Side-chain replacements in a minibinder designed against the phosphocarrier protein HPr

The target is the phosphocarrier protein HPr from Negativicutes.

Target sequence: MEALVTIINKSGVHARPAAMLAQMGRRYTSKITYTAKGITADGKNIIPIINLGLSCGTQVLITAEGDDEQEAIKALSELVNNRFGEHQ

Starting binder sequence: MSIRKLRRIIRILRRARRRLRGEDRRALERFLAIFEEALRAAESGSSPPGVPSPEELEEDLRILISMLEGIARENPSIRPYIEELKRLQ

Predicted complex (target, then binder):
Amino acid sequence: MEALVTIINKSGVHARPAAMLAQMGRRYTSKITYTAKGITADGKNIIPIINLGLSCGTQVLITAEGDDEQEAIKALSELVNNRFGEHQ
Amino acid sequence: MSIRKLRRIIRILRRARRRLRGEDRRALERFLAIFEEALRAAESGSSPPGVPSPEELEEDLRILISMLEGIARENPSIRPYIEELKRLQ
């Protein structure tokens, strides 16, 4: 299952949002990846997520494959769309 | 987070970078760029888009230390730099 989201918080995916994505992804058994600019990163590991360099305005393809893929896509998409809890 | 603290963080990370390769080095360099941009903003009195707030930078420092501790399990040469960073908290 795939979802295309846009990073909308002004600071982008710096260390705290990257940690939130990795930690949320670890709650699911599905294989999770983020793809941007032709690069694919493991969605359960903070280091490759940071290395994507997801700034505000960047489009990101979220892929989840597994028994809980729908729940994973929903949770990860909501986290992005809620600005990782940042008010800007 | 103060200008003095930002300068100290940047100096420590520049030295730690020499002990890292591959994805670990690139991740460190992303943190370094964030702190360098924050220092420039603080020195100029500005708050440009994409620069985390002082509170966000303090949390980013804690997360950076945690990431480096994970790296140190396979690469103990960076442990002195982790200890230097912890002393800033």

All structures and effects described here come from computational assessment of the interface, and none from experiment.

The first design puts serine in place of Ala27, in the binder's second helix. The starting binder cannot be placed reliably on the target, so the alanine has no assignable contacts. The replacement is predicted to be harmful. The complex remains undefined and offers no explanation, and the starting binder stays the parent sequence, the best so far and the basis for the next design.

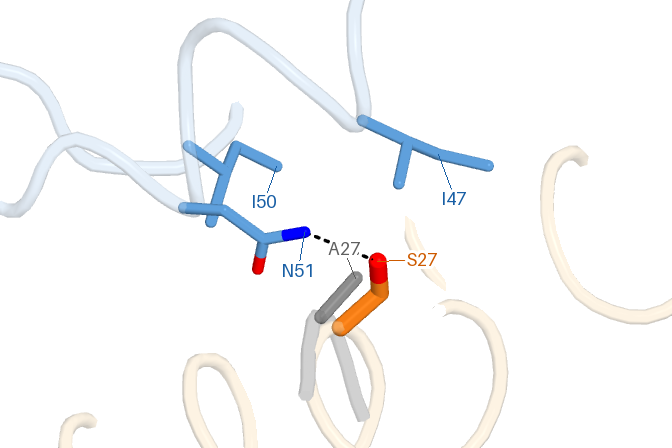
Serine (orange) in place of binder Ala27 (gray), with target Ile47, Ile50 and Asn51 in blue. These views use one predicted model apiece and draw its polar contacts as dashes; the text counts only contacts that most of the models share.

Glycine in place of Met67 alters the third helix, again at a residue whose partners are unknown. This too is predicted to be harmful and is dropped. No dependable arrangement emerges, although glycine generally destabilizes helices and has no side chain to bury.

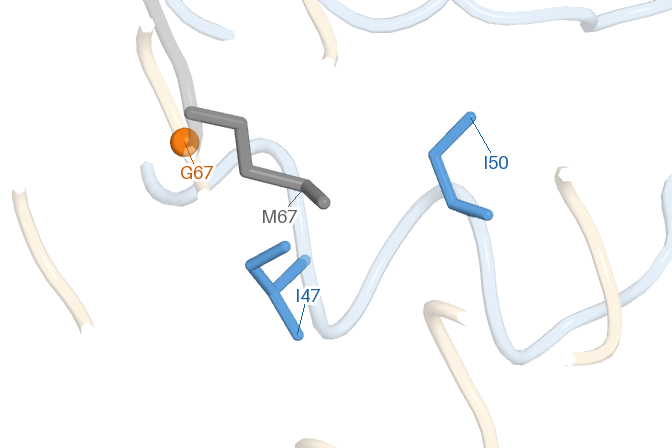
Glycine in place of binder Met67, with target Ile47 and Ile50.

The next design has methionine in place of Arg26, a second-helix residue with no defined contacts. The change is predicted to be helpful and enters the parent sequence. The binder now takes up a definite position, with Met26 lying against target Asn51. An uncharged, flexible side chain may settle there more readily than arginine.

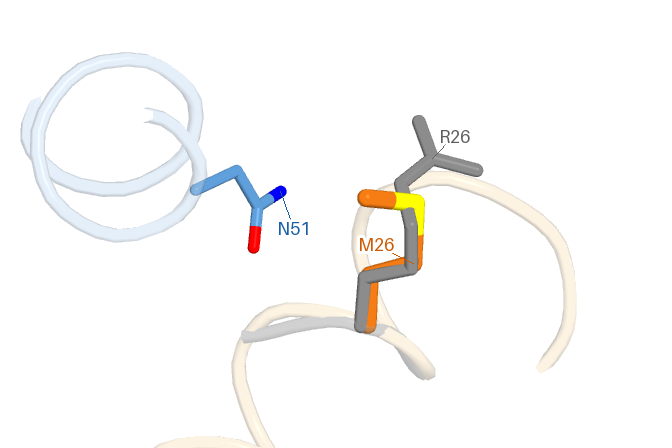
Methionine in place of binder Arg26, with target Asn51.

One helical turn along, binder Arg30 rests against target Ile50 and Asn51 and hydrogen-bonds to the backbone of both. Leucine in its place is predicted to be very harmful and is rejected. The binder loses its defined position, perhaps because this site needs a long side chain with a polar, preferably positive, tip.

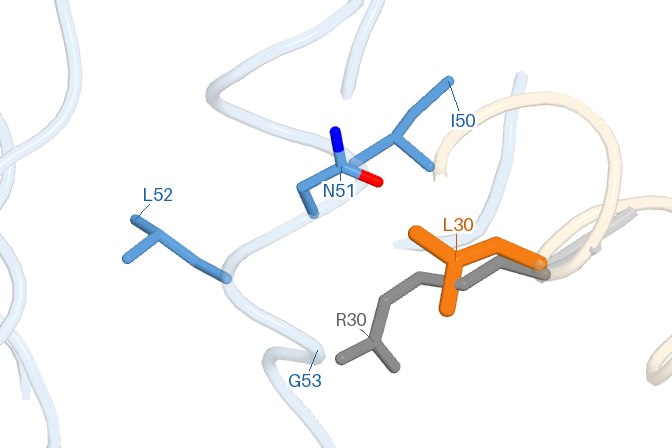
Leucine in place of binder Arg30, overlaid on the earlier complex, with target Ile50, Asn51, Leu52 and Gly53.

Methionine in place of Arg30 offers the same target residues an unbranched side chain. It is likewise predicted to be strongly harmful, and arginine stays. With no reliable complex again, length and flexibility seem insufficient where the target presents polar backbone groups.

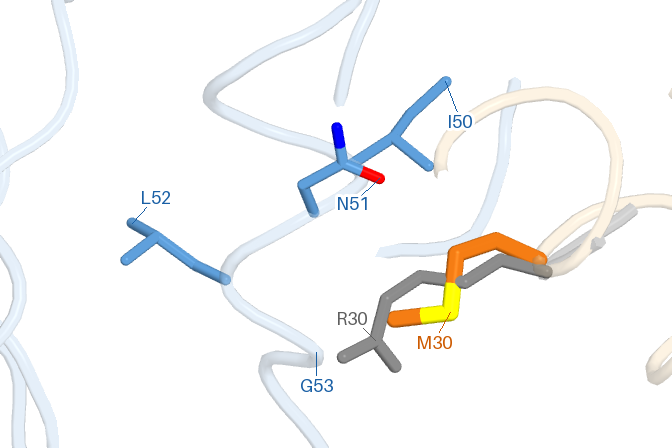
Methionine in place of binder Arg30, overlaid on the earlier complex, with target Ile50, Asn51, Leu52 and Gly53.

A double replacement puts arginine in place of Ala27 and histidine in place of Asp60. The alanine touches target Ile47 and hydrogen-bonds through its backbone to target Asn51. The aspartate, in the third helix, contacts target His14 and Ala15 and hydrogen-bonds to His14 and the backbone of target Arg16. Together the changes are predicted to be very harmful, and neither is kept. The binder can no longer be placed with confidence. Crowding at position 27 or loss of the aspartate's bonds could each be responsible.

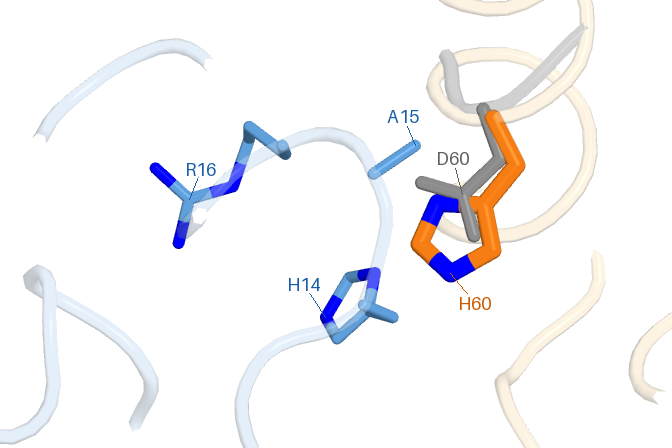
Histidine in place of binder Asp60, overlaid on the earlier complex, with target His14, Ala15 and Arg16.

Serine in place of Asp60 changes only the residue that meets target His14, Ala15 and Arg16. This is predicted to be severely harmful and is discarded. The modelled complex becomes uncertain, plausibly because a short, neutral side chain cannot match a carboxylate beside a backbone amide and a basic residue.

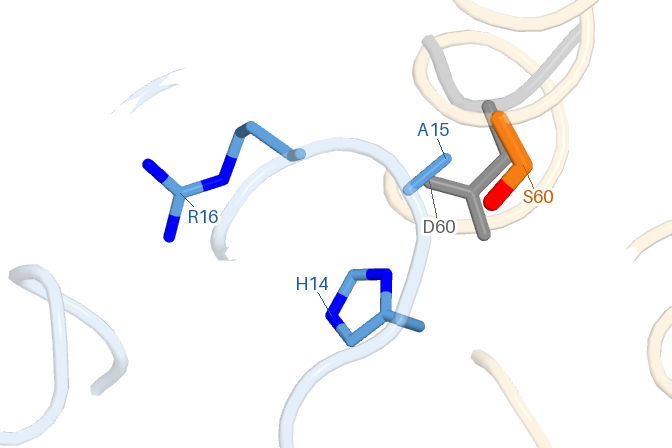
Serine in place of binder Asp60, overlaid on the earlier complex, with target His14, Ala15 and Arg16.

In the binder's second helix, Glu23 hydrogen-bonds to target Asn51 through its backbone. Glutamine in its place is predicted to be helpful and is carried forward. It keeps that bond and adds one from its side chain to Asn51, while binder Asp60 loses its bond to target His14. The benefit may owe more to removing a negative charge than to the added bond.

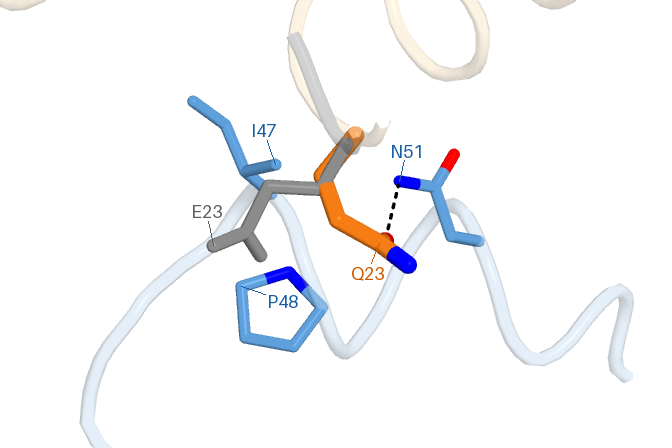
Glutamine in place of binder Glu23, with target Ile47, Pro48 and Asn51.

Asparagine in place of Asp24 alters the neighbouring residue, which only grazes target Ile47. The replacement is predicted to be very helpful and joins the parent sequence. The asparagine's contact is just as marginal, and binder Gln23 loses its side-chain bond to target Asn51, so the contacts do not explain the gain. Possibly a neutral residue of the same size is easier to bring near the hydrophobic isoleucine.

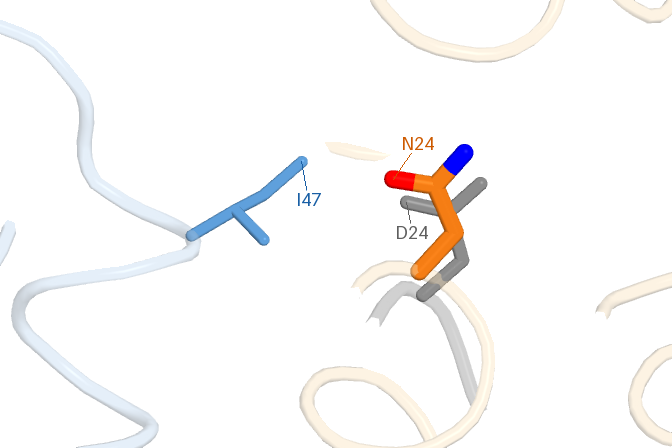
Asparagine in place of binder Asp24, with target Ile47.

The following design has glutamine in place of Arg30, the residue bonded to the backbone of target Ile50 and Asn51. It is predicted to be harmful and is not adopted. Gln30 still touches Ile50 but gives up the hydrogen bonds and the contact with Asn51. A neutral polar tip appears to serve better than a hydrophobic one, yet less well than a positive one.

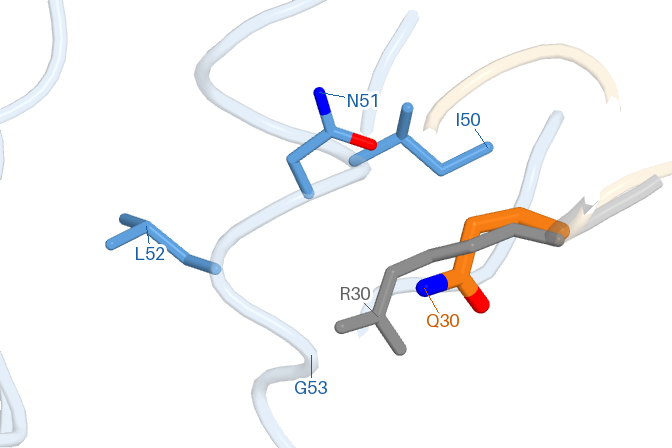
Glutamine in place of binder Arg30, with target Ile50, Asn51, Leu52 and Gly53.

Further along the second helix, binder Ile34 makes no persistent contact with the target. Arginine in its place is predicted to be helpful, and the parent sequence acquires it. Arg34 reaches target His14, though the advantage could equally come from removing a hydrophobic side chain that has no partner on the target.

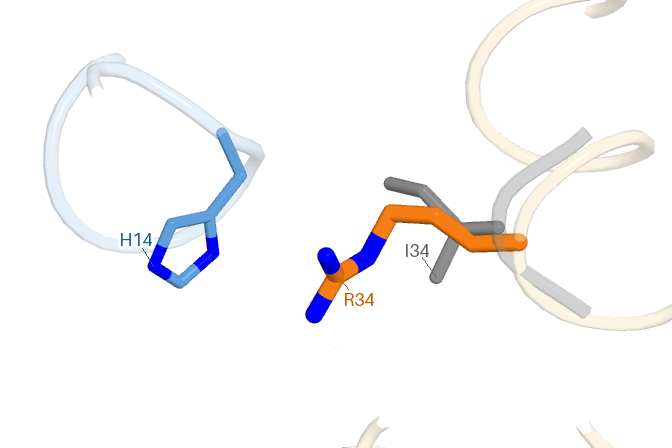
Arginine in place of binder Ile34, with target His14.

Valine in place of Ile71 shortens a third-helix side chain that sits against target Ile47. The change is predicted to be harmless but brings no gain, so isoleucine remains. Valine scarcely reaches Ile47, which suggests that close packing from this position is dispensable.

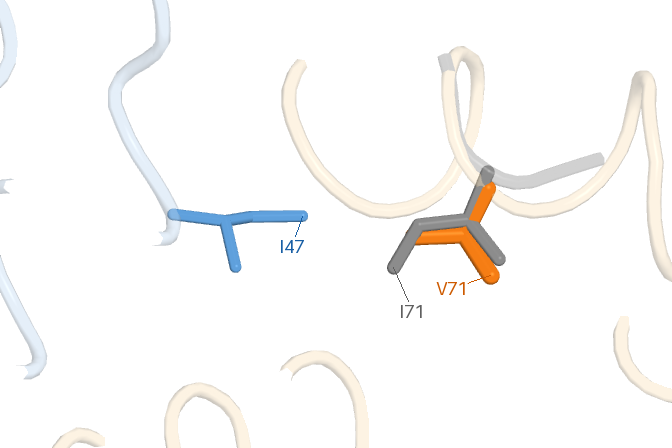
Valine in place of binder Ile71, with target Ile47.

Another design puts threonine in place of Arg34, which leans on target His14. It is predicted to be harmless, leaving the parent sequence as it is. Threonine makes no lasting target contact yet does about as well, so the earlier gain probably reflects the loss of isoleucine more than the contact with His14.

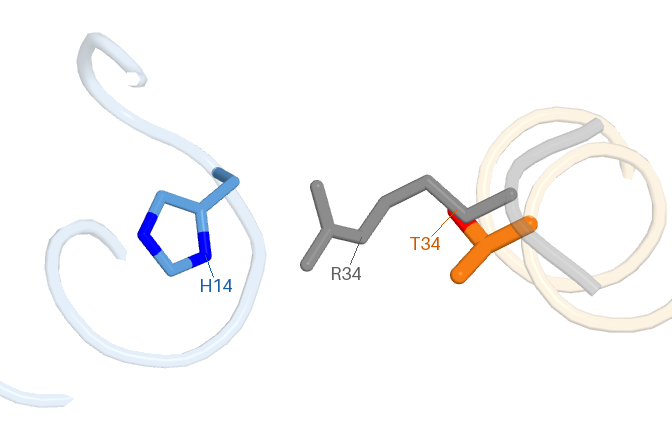
Threonine in place of binder Arg34, with target His14.

Phenylalanine in place of Ala27 is combined with isoleucine in place of Arg30. Between them, the original residues touch target Ile47, Ile50 and Asn51 and hydrogen-bond to the latter two. The pair is predicted to be highly harmful and is set aside. No trustworthy complex results. Both added bulk at position 27 and a hydrophobic residue at position 30 are plausible causes, and their effects cannot be separated.

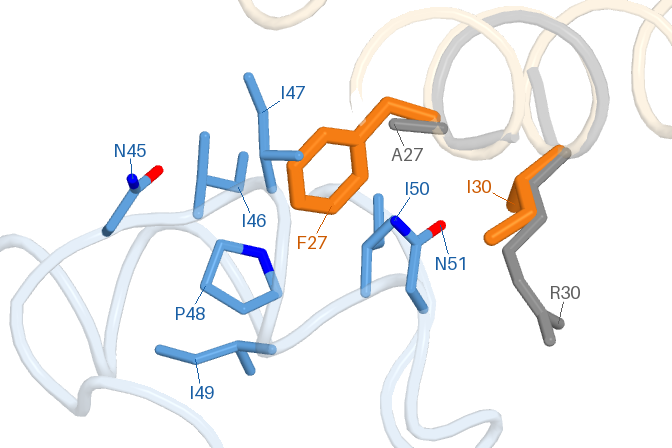
Phenylalanine and isoleucine in place of binder Ala27 and Arg30, overlaid on the earlier complex, with target Asn45 through Asn51.

Binder Gln23 at this stage holds target Asn51 only by a backbone hydrogen bond. Methionine in its place is predicted to be harmless, with no advantage, and glutamine is retained. Met23 preserves the bond and adds packing against target Ile47 and Pro48. That two different neutral residues do equally well supports the idea that glutamate's charge is the liability here.

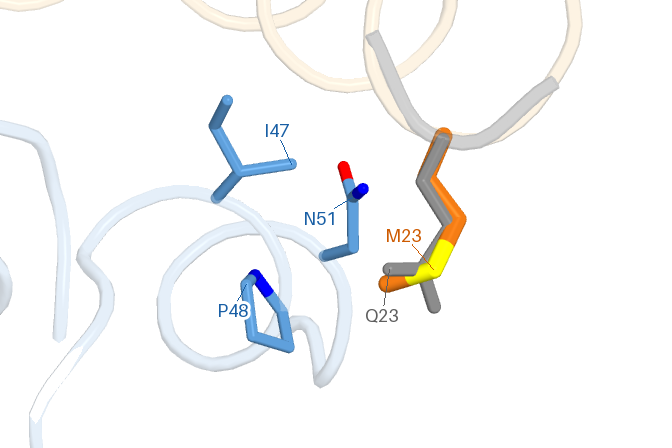
Methionine in place of binder Gln23, with target Ile47, Pro48 and Asn51.

Aspartate in place of Ala27 introduces a charge at the residue that touches target Ile47 and bonds to target Asn51. The design is predicted to be very harmful and goes no further. The binder's position becomes indeterminate, probably because a snug, partly hydrophobic site suits a methyl group much better than a carboxylate.

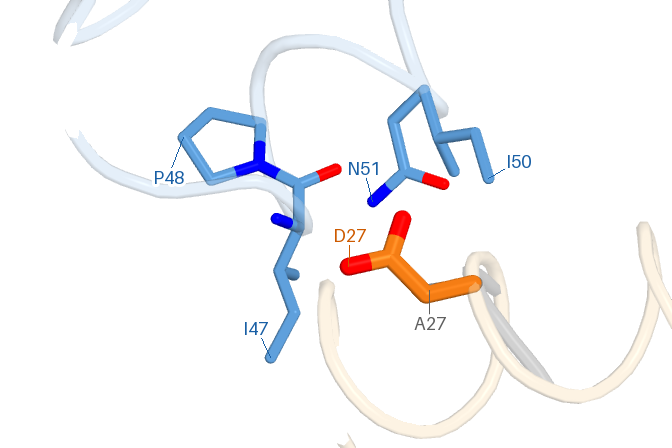
Aspartate in place of binder Ala27, overlaid on the earlier complex, with target Ile47, Pro48, Ile50 and Asn51.

Lysine in place of Arg30 comes together with proline in place of Glu37, both in the second helix. The arginine bonds to the backbone of target Ile50 and Asn51, whereas the glutamate has no consistent target partner. The combination is predicted to be helpful, and both replacements pass into the parent sequence. Lys30 lies against Ile50 and Asn51 without those hydrogen bonds, and Pro37 forms no stable contact. Reach and positive charge may therefore matter more at position 30 than the bonds do, but neither replacement can be credited alone.

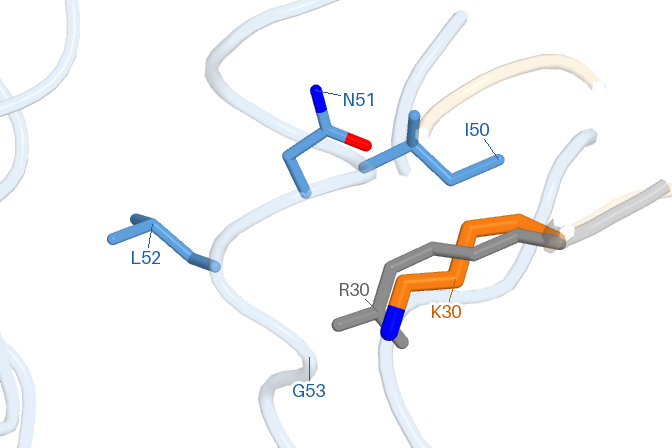
Lysine in place of binder Arg30, with target Ile50, Asn51, Leu52 and Gly53.

Phenylalanine in place of Asn24 enlarges a residue that just brushes target Ile47. This is predicted to be strongly harmful, so asparagine stays. Binder Phe24 and Gln23 both now pack against Ile47, but binder Met67 loses contact with target Ile46. The ring may shift the binder, gaining local contact at the expense of the third helix.

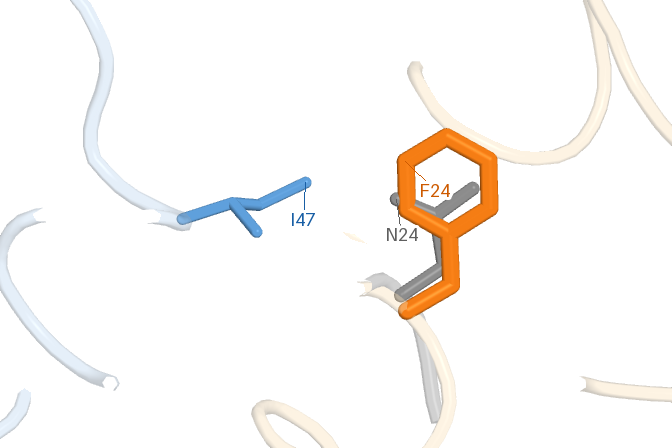
Phenylalanine in place of binder Asn24, with target Ile47.

The best design overall thus carries Gln23, Asn24, Met26, Lys30, Arg34 and Pro37. Together these replacements are predicted to be very helpful relative to the starting binder, and the interface is modelled with confidence.

Final binder sequence: MSIRKLRRIIRILRRARRRLRGQNRMALEKFLARFEPALRAAESGSSPPGVPSPEELEEDLRILISMLEGIARENPSIRPYIEELKRLQ

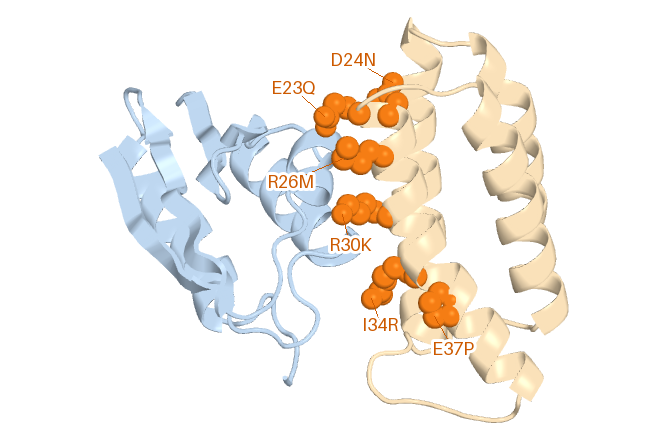
The final complex, with the target in pale blue, the binder in pale orange and side chains that differ from the start as orange spheres.

The predictions favor a binder that covers the target's hydrophobic residues with two helices. From the second helix, Ala27 meets target Ile47, and Phe31 meets target Ala15 and Ile50. From the third, Ile63 covers target Ala15, Arg16 and Ala19, Met67 covers target Ile46 and Ile47, and Ile71, where valine also serves, adjoins Ile47. Target Asn51 is a focus of the interface, with hydrogen bonds from binder Gln23 and the Ala27 backbone and packing from binder Met26 and Lys30. Binder Glu59 lies against target Arg16, and binder Glu56 sits near the like-charged target Glu86. The roles of binder positions 31, 56, 59 and 63 rest on the modelled structure alone.

On the binder, the favored side chains are alanine at position 27, a long positive residue at 30, methionine at 26, a neutral residue at 23, a small neutral amide at 24 and a polar residue at 34. Aspartate is preferred at 60, although its early contacts are not evident in the final complex. The predictions disfavor negative charge at 23, 24 or 27, near target Ile47 and Asn51, along with hydrophobic residues at 30, glycine at 67, and bulk at 24 and probably at 27.